The target was a bacterial cupin type-1 domain-containing protein.

Target sequence: MKKYVCSRCIALLVAFSALAATQSPKGATYITEEQVKAINASPGVDRQIVSVDIGKLNEAVGIIHRGPTGAPAAAAAGRGAAAAPAAAAQPCGEQATTPPAGGTPGGISHDHQTETYVIISGGGTLVTGGHIVNGRKSAPDSDVTKVLNGPSCSGIIAGNDVVKRMVKAGDIVIIPATVPHGWTDITDHVDYLSVRPDPDRVLPAGYVNPIIKK

Starting minibinder sequence: GDDEEVDLEDIAEDLEELSMLENIRAMLIKQFGVEASEVNKLFRELKKDKLAGIEHIREVVKKAGGVDSMARAQLEQYLDVLQSIVEYRQQ

Nothing was measured experimentally; all structures and binding effects are computational predictions.

## Mutant 1

The starting sequence, the first working design, received L15E and Q74D. Binder L15 in helix 1 had packed against target P68, while Q74 in helix 4 had hydrogen-bonded to the backbone of target D46. The mutant was predicted to be far worse. No reliable bound arrangement emerged, so contacts could not explain the result, and the pair was dropped.

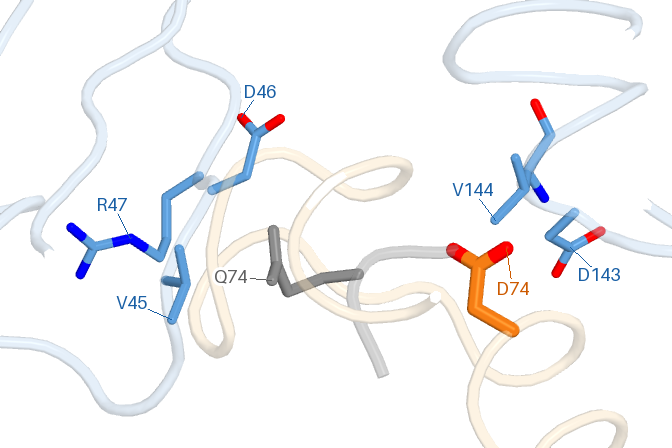
Q74D near target V45, D46 and R47, with the old side chain in gray, the new one in orange and target residues in blue. Dashes in these pictures mark polar contacts in a single prediction; a bond that most other predictions lack is treated as absent in the text.

## Mutant 2

The replacements were L15E, Y78T and S84I. L15 had rested on target P68 and Y78 on target V45, while S84 had hydrogen-bonded to the backbone of target G106 and G155. Predicted affinity rose, and this became the working design.

E15 still met P68, and T78 only grazed V45. I84 packed against target R136, S154 and G155, suggesting that a nonpolar side chain could compensate for the lost hydrogen bonds. Binder E16 and N23 also gained contacts with target G70 and G44, respectively.

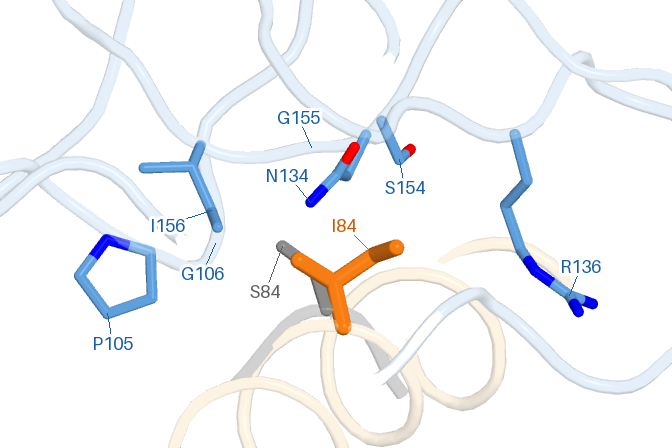
S84I near target R136, S154 and G155.

## Mutant 3

R72Y, Q74A, E76S and V81I altered helix 4. R72 had formed a salt bridge with target D143, Q74 had bonded to the target D46 backbone, E76 to the backbone of target D143 and V144, and V81 had touched target G106. Relative to the working design, the set strongly disfavored modelled complex formation and was discarded. Its placement was uncertain, but removing several polar anchors together was a plausible cause.

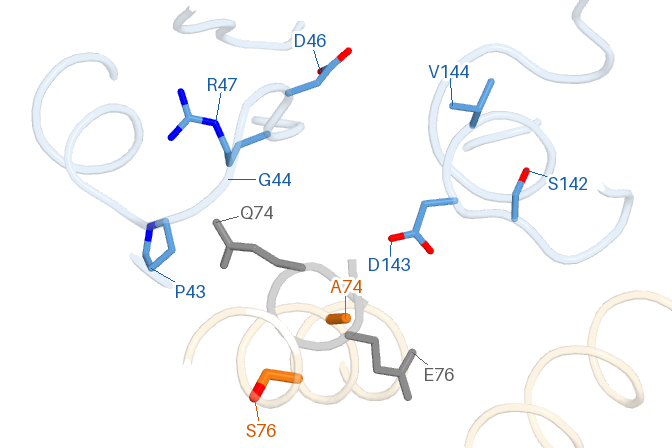
Q74A and E76S near target D46, D143 and V144.

## Mutant 4

This mutant combined E15R, M27F, A73Q and Y88L. On the target, E15 had contacted P68, M27 had covered P43 and G44, and binder A73 had sat against D143, V144 and L148. Y88 had packed on target A73, P99, P105 and I156 and bonded to the P100 backbone. The computed verdict was a severely impaired binder, which was not kept. Without a dependable structure, crowding at position 73 and loss of the aromatic ring remained only candidate explanations.

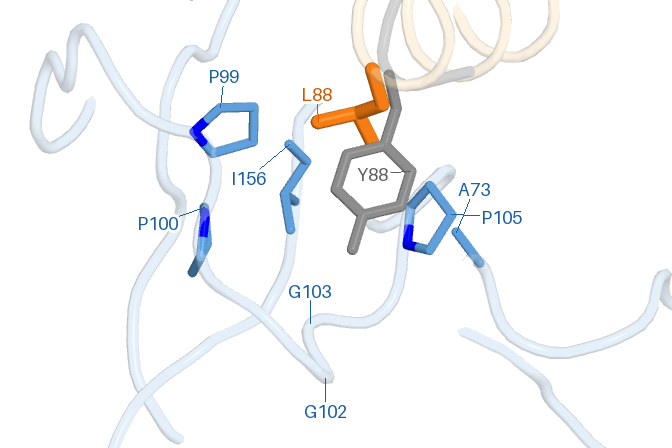
Y88L near target P99, P105 and I156.

## Mutant 5

A26I, K30F and Y88W were introduced together. A26 had packed on target P43, which K30 only brushed, and Y88 had occupied the proline-rich patch around target P105. The prediction was much worse than for the working design, which stayed in place. No convincing complex formed in the model; the bulkier side chains may not have fitted.

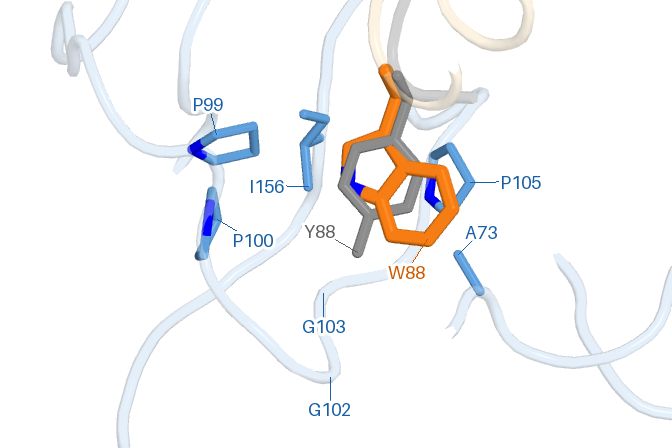
Y88W near target P99, P100 and P105.

## Mutant 6

D14F changed a loop residue that had skimmed target G70 and A71, and I85Y a helix 4 residue lying on target P105. Expected affinity held roughly steady, and neither was adopted.

F14 reached target P72, while Y85 packed on target P105 and G106 and bonded to the P105 backbone. Binder Y88 lost its bond to target P100, so gains and losses may have cancelled.

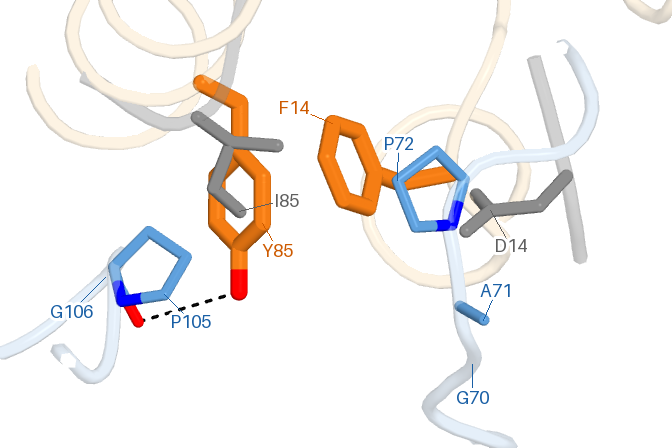
I85Y and D14F near target P72, P105 and G106.

## Mutant 7

The next set was E15Q, E16D and R72M. E15 had touched target P68, E16 had packed on target T69 and bonded to the G70 backbone, and R72 had paired with target D143. These replacements appeared to weigh heavily against complex formation in the model and were dropped. No trustworthy pose was found. Methionine could not preserve the salt bridge, a possible cause shared with mutant 3.

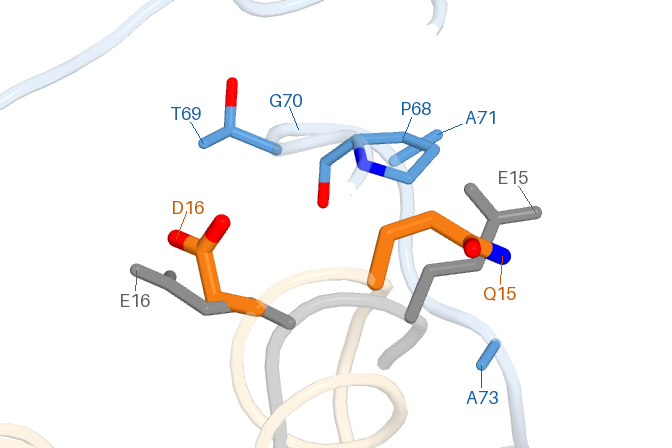
E16D and E15Q near target P68, T69 and G70.

## Mutant 8

S69E, A73F and E87Q changed helix 4 residues that had contacted, respectively, target V147, the target D143/V144/L148 patch and target P85. The mutant was rated a far poorer binder in the prediction and was set aside. Its bound position was unresolved, although phenylalanine may have been too large for the space alanine had filled.

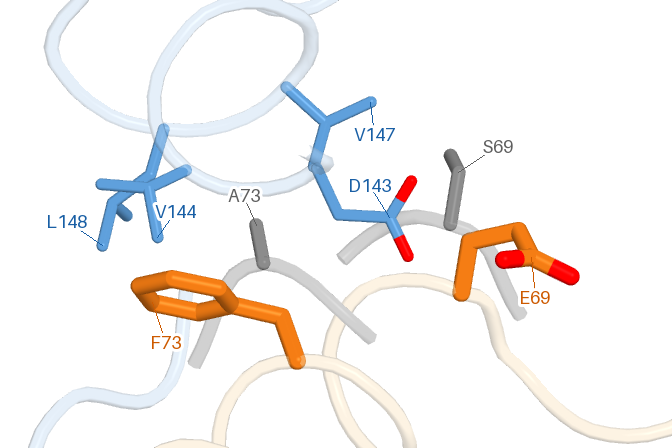
A73F and S69E near target V144, V147 and L148.

## Mutant 9

A73N was paired with E87Q. Binder A73 had faced target D143, V144 and L148, and E87 had touched target P85. Against the working design, the computed result was far worse, and the pair was rejected. Again no pose was reliable. A polar amide might suit this largely nonpolar patch poorly, but E87Q, also present in mutant 8, could equally have been responsible.

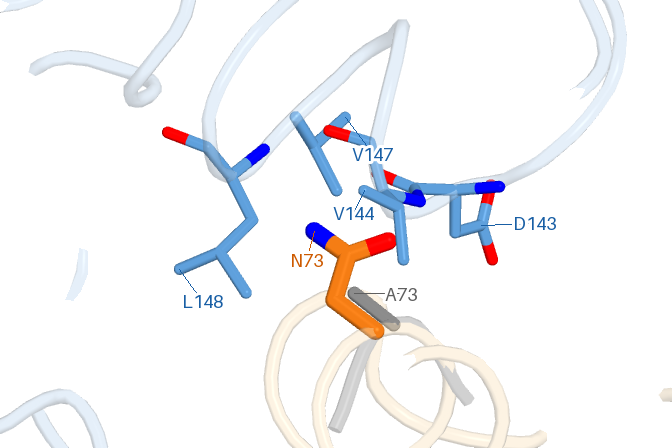
A73N near target D143, V144 and L148.

## Mutant 10

The replacements were Q31N, V81E, R89N and Q90M. V81 had packed on target G106, whereas Q31, R89 and Q90 had made only glancing contact with target P43, G70 and R79, respectively. Predicted affinity rose sharply, and all four entered the working design.

E81 formed a salt bridge with target R66, while the other new residues made no persistent contact. Binder E87 now paired with target R136, although Y88 lost its contacts with target P99 and P100. Charge complementarity was the likeliest explanation, but V81E was never tested alone.

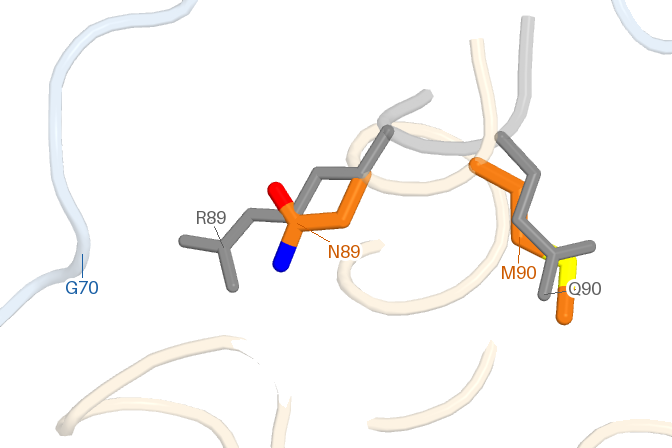
Q90M and R89N with target G70.

## Mutant 11

Q74K, E76Y and E87R were tested together. Q74 now lay on target D46 and R47 and bonded to the Q48 backbone, E76 held the backbone of target D143 and V144, and E87 paired with target R136. Modelled complex formation was strongly disfavored, and the set was discarded. No credible complex was obtained. Plausibly, tyrosine could not reproduce the glutamate's backbone bonds, and arginine repelled R136.

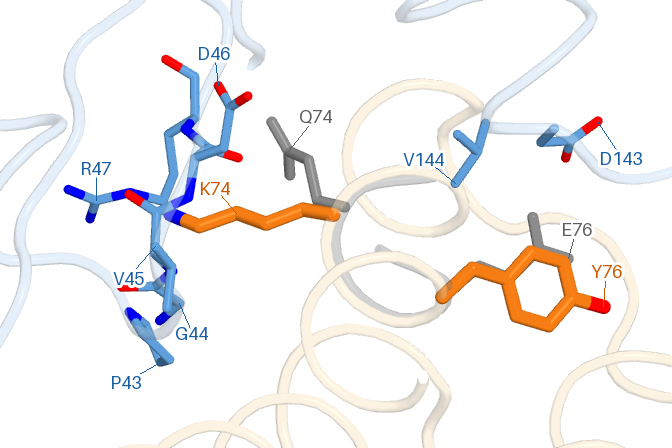
E76Y and Q74K near target D46, R47, D143 and V144.

## Mutant 12

This mutant carried M70I, E76D and E87D. M70 had packed on target Q48, V147 and Y207, E76 had bonded to the backbone of target D143 and V144, and E87 had paired with target R136. The predicted verdict was an impaired binder, so the working design stood.

I70 kept the same partners. D76 lost the backbone bonds and sat near the like charge of D143, while D87 scarcely reached R136. Aspartate, one methylene shorter than glutamate, probably lacked the necessary reach. The salt bridge from binder K62 to target D141 also disappeared.

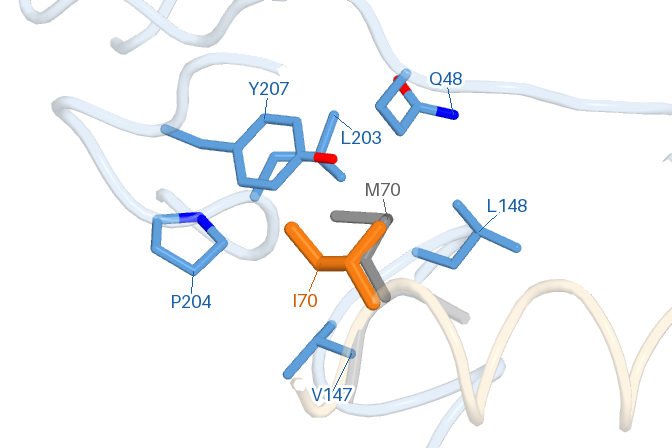
M70I near target Q48, V147 and Y207.

## Mutant 13

E16Q was combined with Q74D. E16 had packed on target T69 and bonded to the G70 backbone, and Q74 had contacted target D46, R47 and Q48. The mutant was predicted to bind better and became the working design.

Q16 kept only the T69 contact. D74 packed along target G44, V45 and D46 and bonded to the backbone of the latter two, probably because a short carboxylate could accept bonds from the loop's amide groups. Binder N31 and D68 gained hydrogen bonds to the target P43 backbone and Y207, respectively. Since mutant 1 also carried Q74D, its effect appeared to depend on the surrounding sequence.

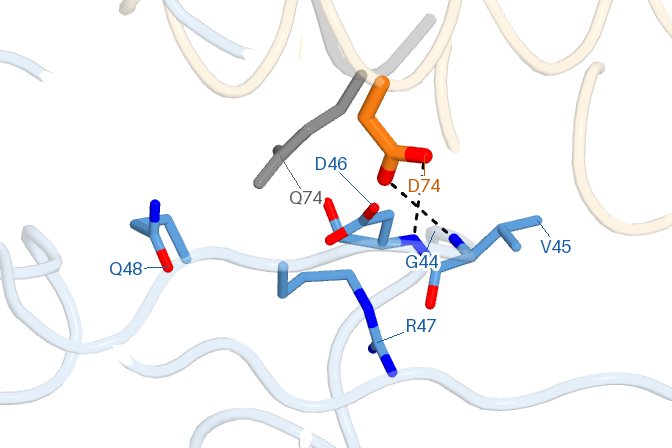
Q74D near target G44, V45 and D46.

## Mutant 14

D74V and M90H replaced the aspartate bonded to target V45 and D46 and a methionine with no lasting target contact. Computed affinity fell, and neither was retained.

H90 also stayed clear of the target. V74 touched only D46, and its side chain could not hydrogen-bond, which probably explained the decline. The bonds made by binder N31 and D68 were lost as well.

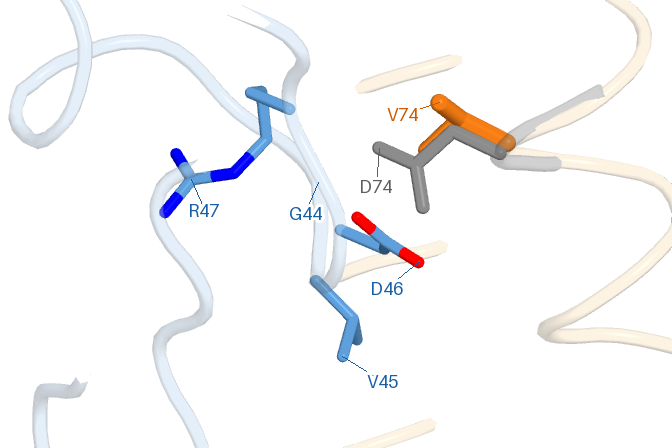
D74V near target G44, V45 and D46.

## Mutant 15

A73V and I85L altered residues that had packed on the target D143/V144/L148 patch and target P105, respectively. Predicted complex formation seemed essentially unaffected, and the working design was unchanged.

V73 kept alanine's partners, suggesting room for a slightly larger nonpolar group. L85 drew away from the target and binder K62 lost its salt bridge, perhaps offset by new contacts from binder I84 and Y88.

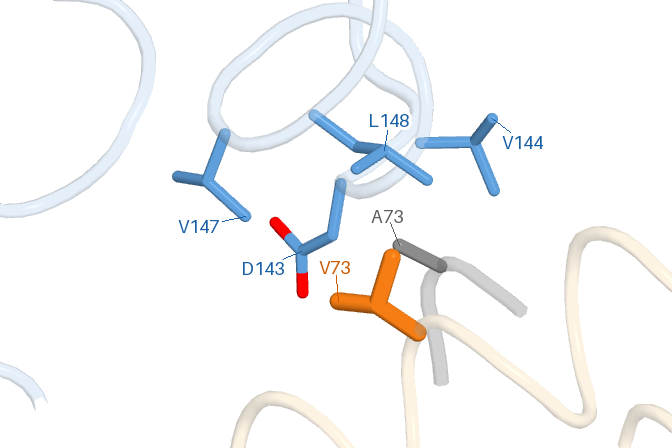
A73V near target D143, V144 and L148.

## Mutant 16

The replacements were N31Y and I84V. N31 had bonded to the target P43 backbone, and I84 had packed on target P105, S154 and G155. The model judged this an equivalent binder, and it was not carried forward.

Y31 kept the backbone bond, packed on P43 and added a bond to target S42. V84 retained isoleucine's partners, so either branched side chain appeared adequate.

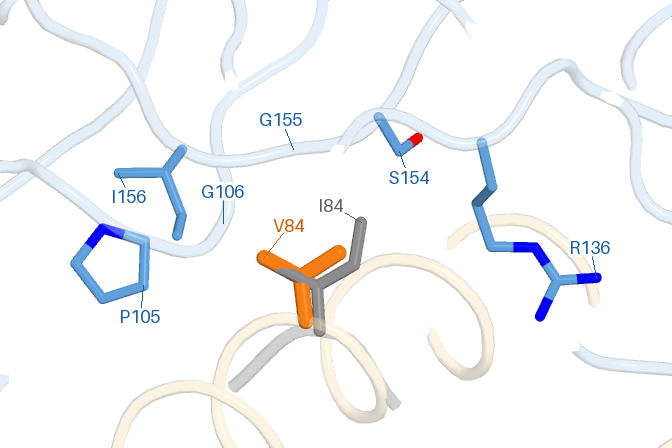
I84V near target P105, S154 and G155.

## Mutant 17

D68Y and D74Q replaced a loop residue bonded to target Y207 and the helix 4 residue bonded to target V45 and D46. The mutant was predicted to be far worse than the working design and was rejected.

Y68 made no stable contact. Q74 bonded to the D46 backbone but no longer to V45, and binder N31 lost its bond to target P43. The decline probably reflected this thinner hydrogen-bond network, though the two replacements could not be separated.

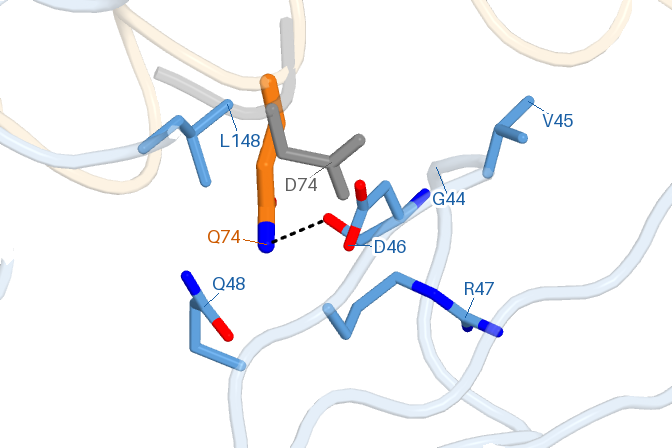
D74Q near target V45, D46 and R47.

## Final design and interface preferences

Mutant 13 was the best overall, with a confidently modelled interface and far better predicted binding than the start. It carried L15E, E16Q, Q31N, Q74D, Y78T, V81E, S84I, R89N and Q90M.

Final sequence: GDDEEVDLEDIAEDEQELSMLENIRAMLIKNFGVEASEVNKLFRELKKDKLAGIEHIREVVKKAGGVDSMARADLEQTLDELQIIVEYNMQ

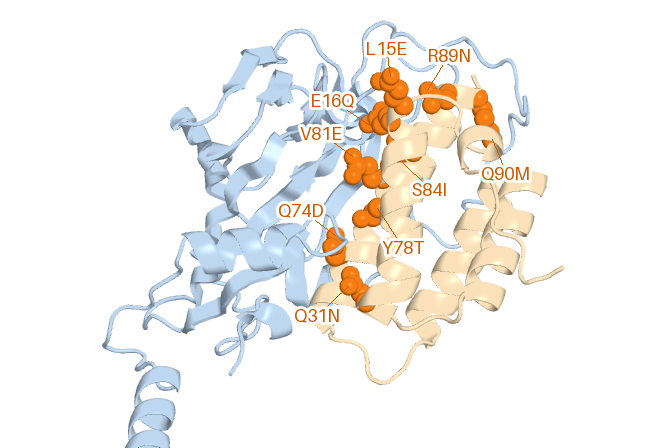
The final complex, with the target in pale blue, the binder in pale orange and side chains differing from the start as orange spheres.

The predictions favored an interface carried by binder helix 4, supported by helix 1 packing on target P43 and G44. Because replacements always came in groups, the preferences at individual positions were inferred. Favored charge pairs were binder R72 with target D143, E81 with R66, and E87 with R136. Hydrogen bonds came from binder D74 to the backbone of target V45 and D46, E76 to that of D143 and V144, and D68 to Y207. Packing favored alanine or valine at binder position 73, isoleucine or valine at 84, and tyrosine at 88 against target P105 and I156.

The predictions argued against large or polar residues at 73, removing the charge at 72, shortening or replacing the glutamates at 76 and 87, valine at 74, and leucine or tryptophan at 88. Extra aromatic contacts at 14, 31 and 85 brought no clear predicted gain.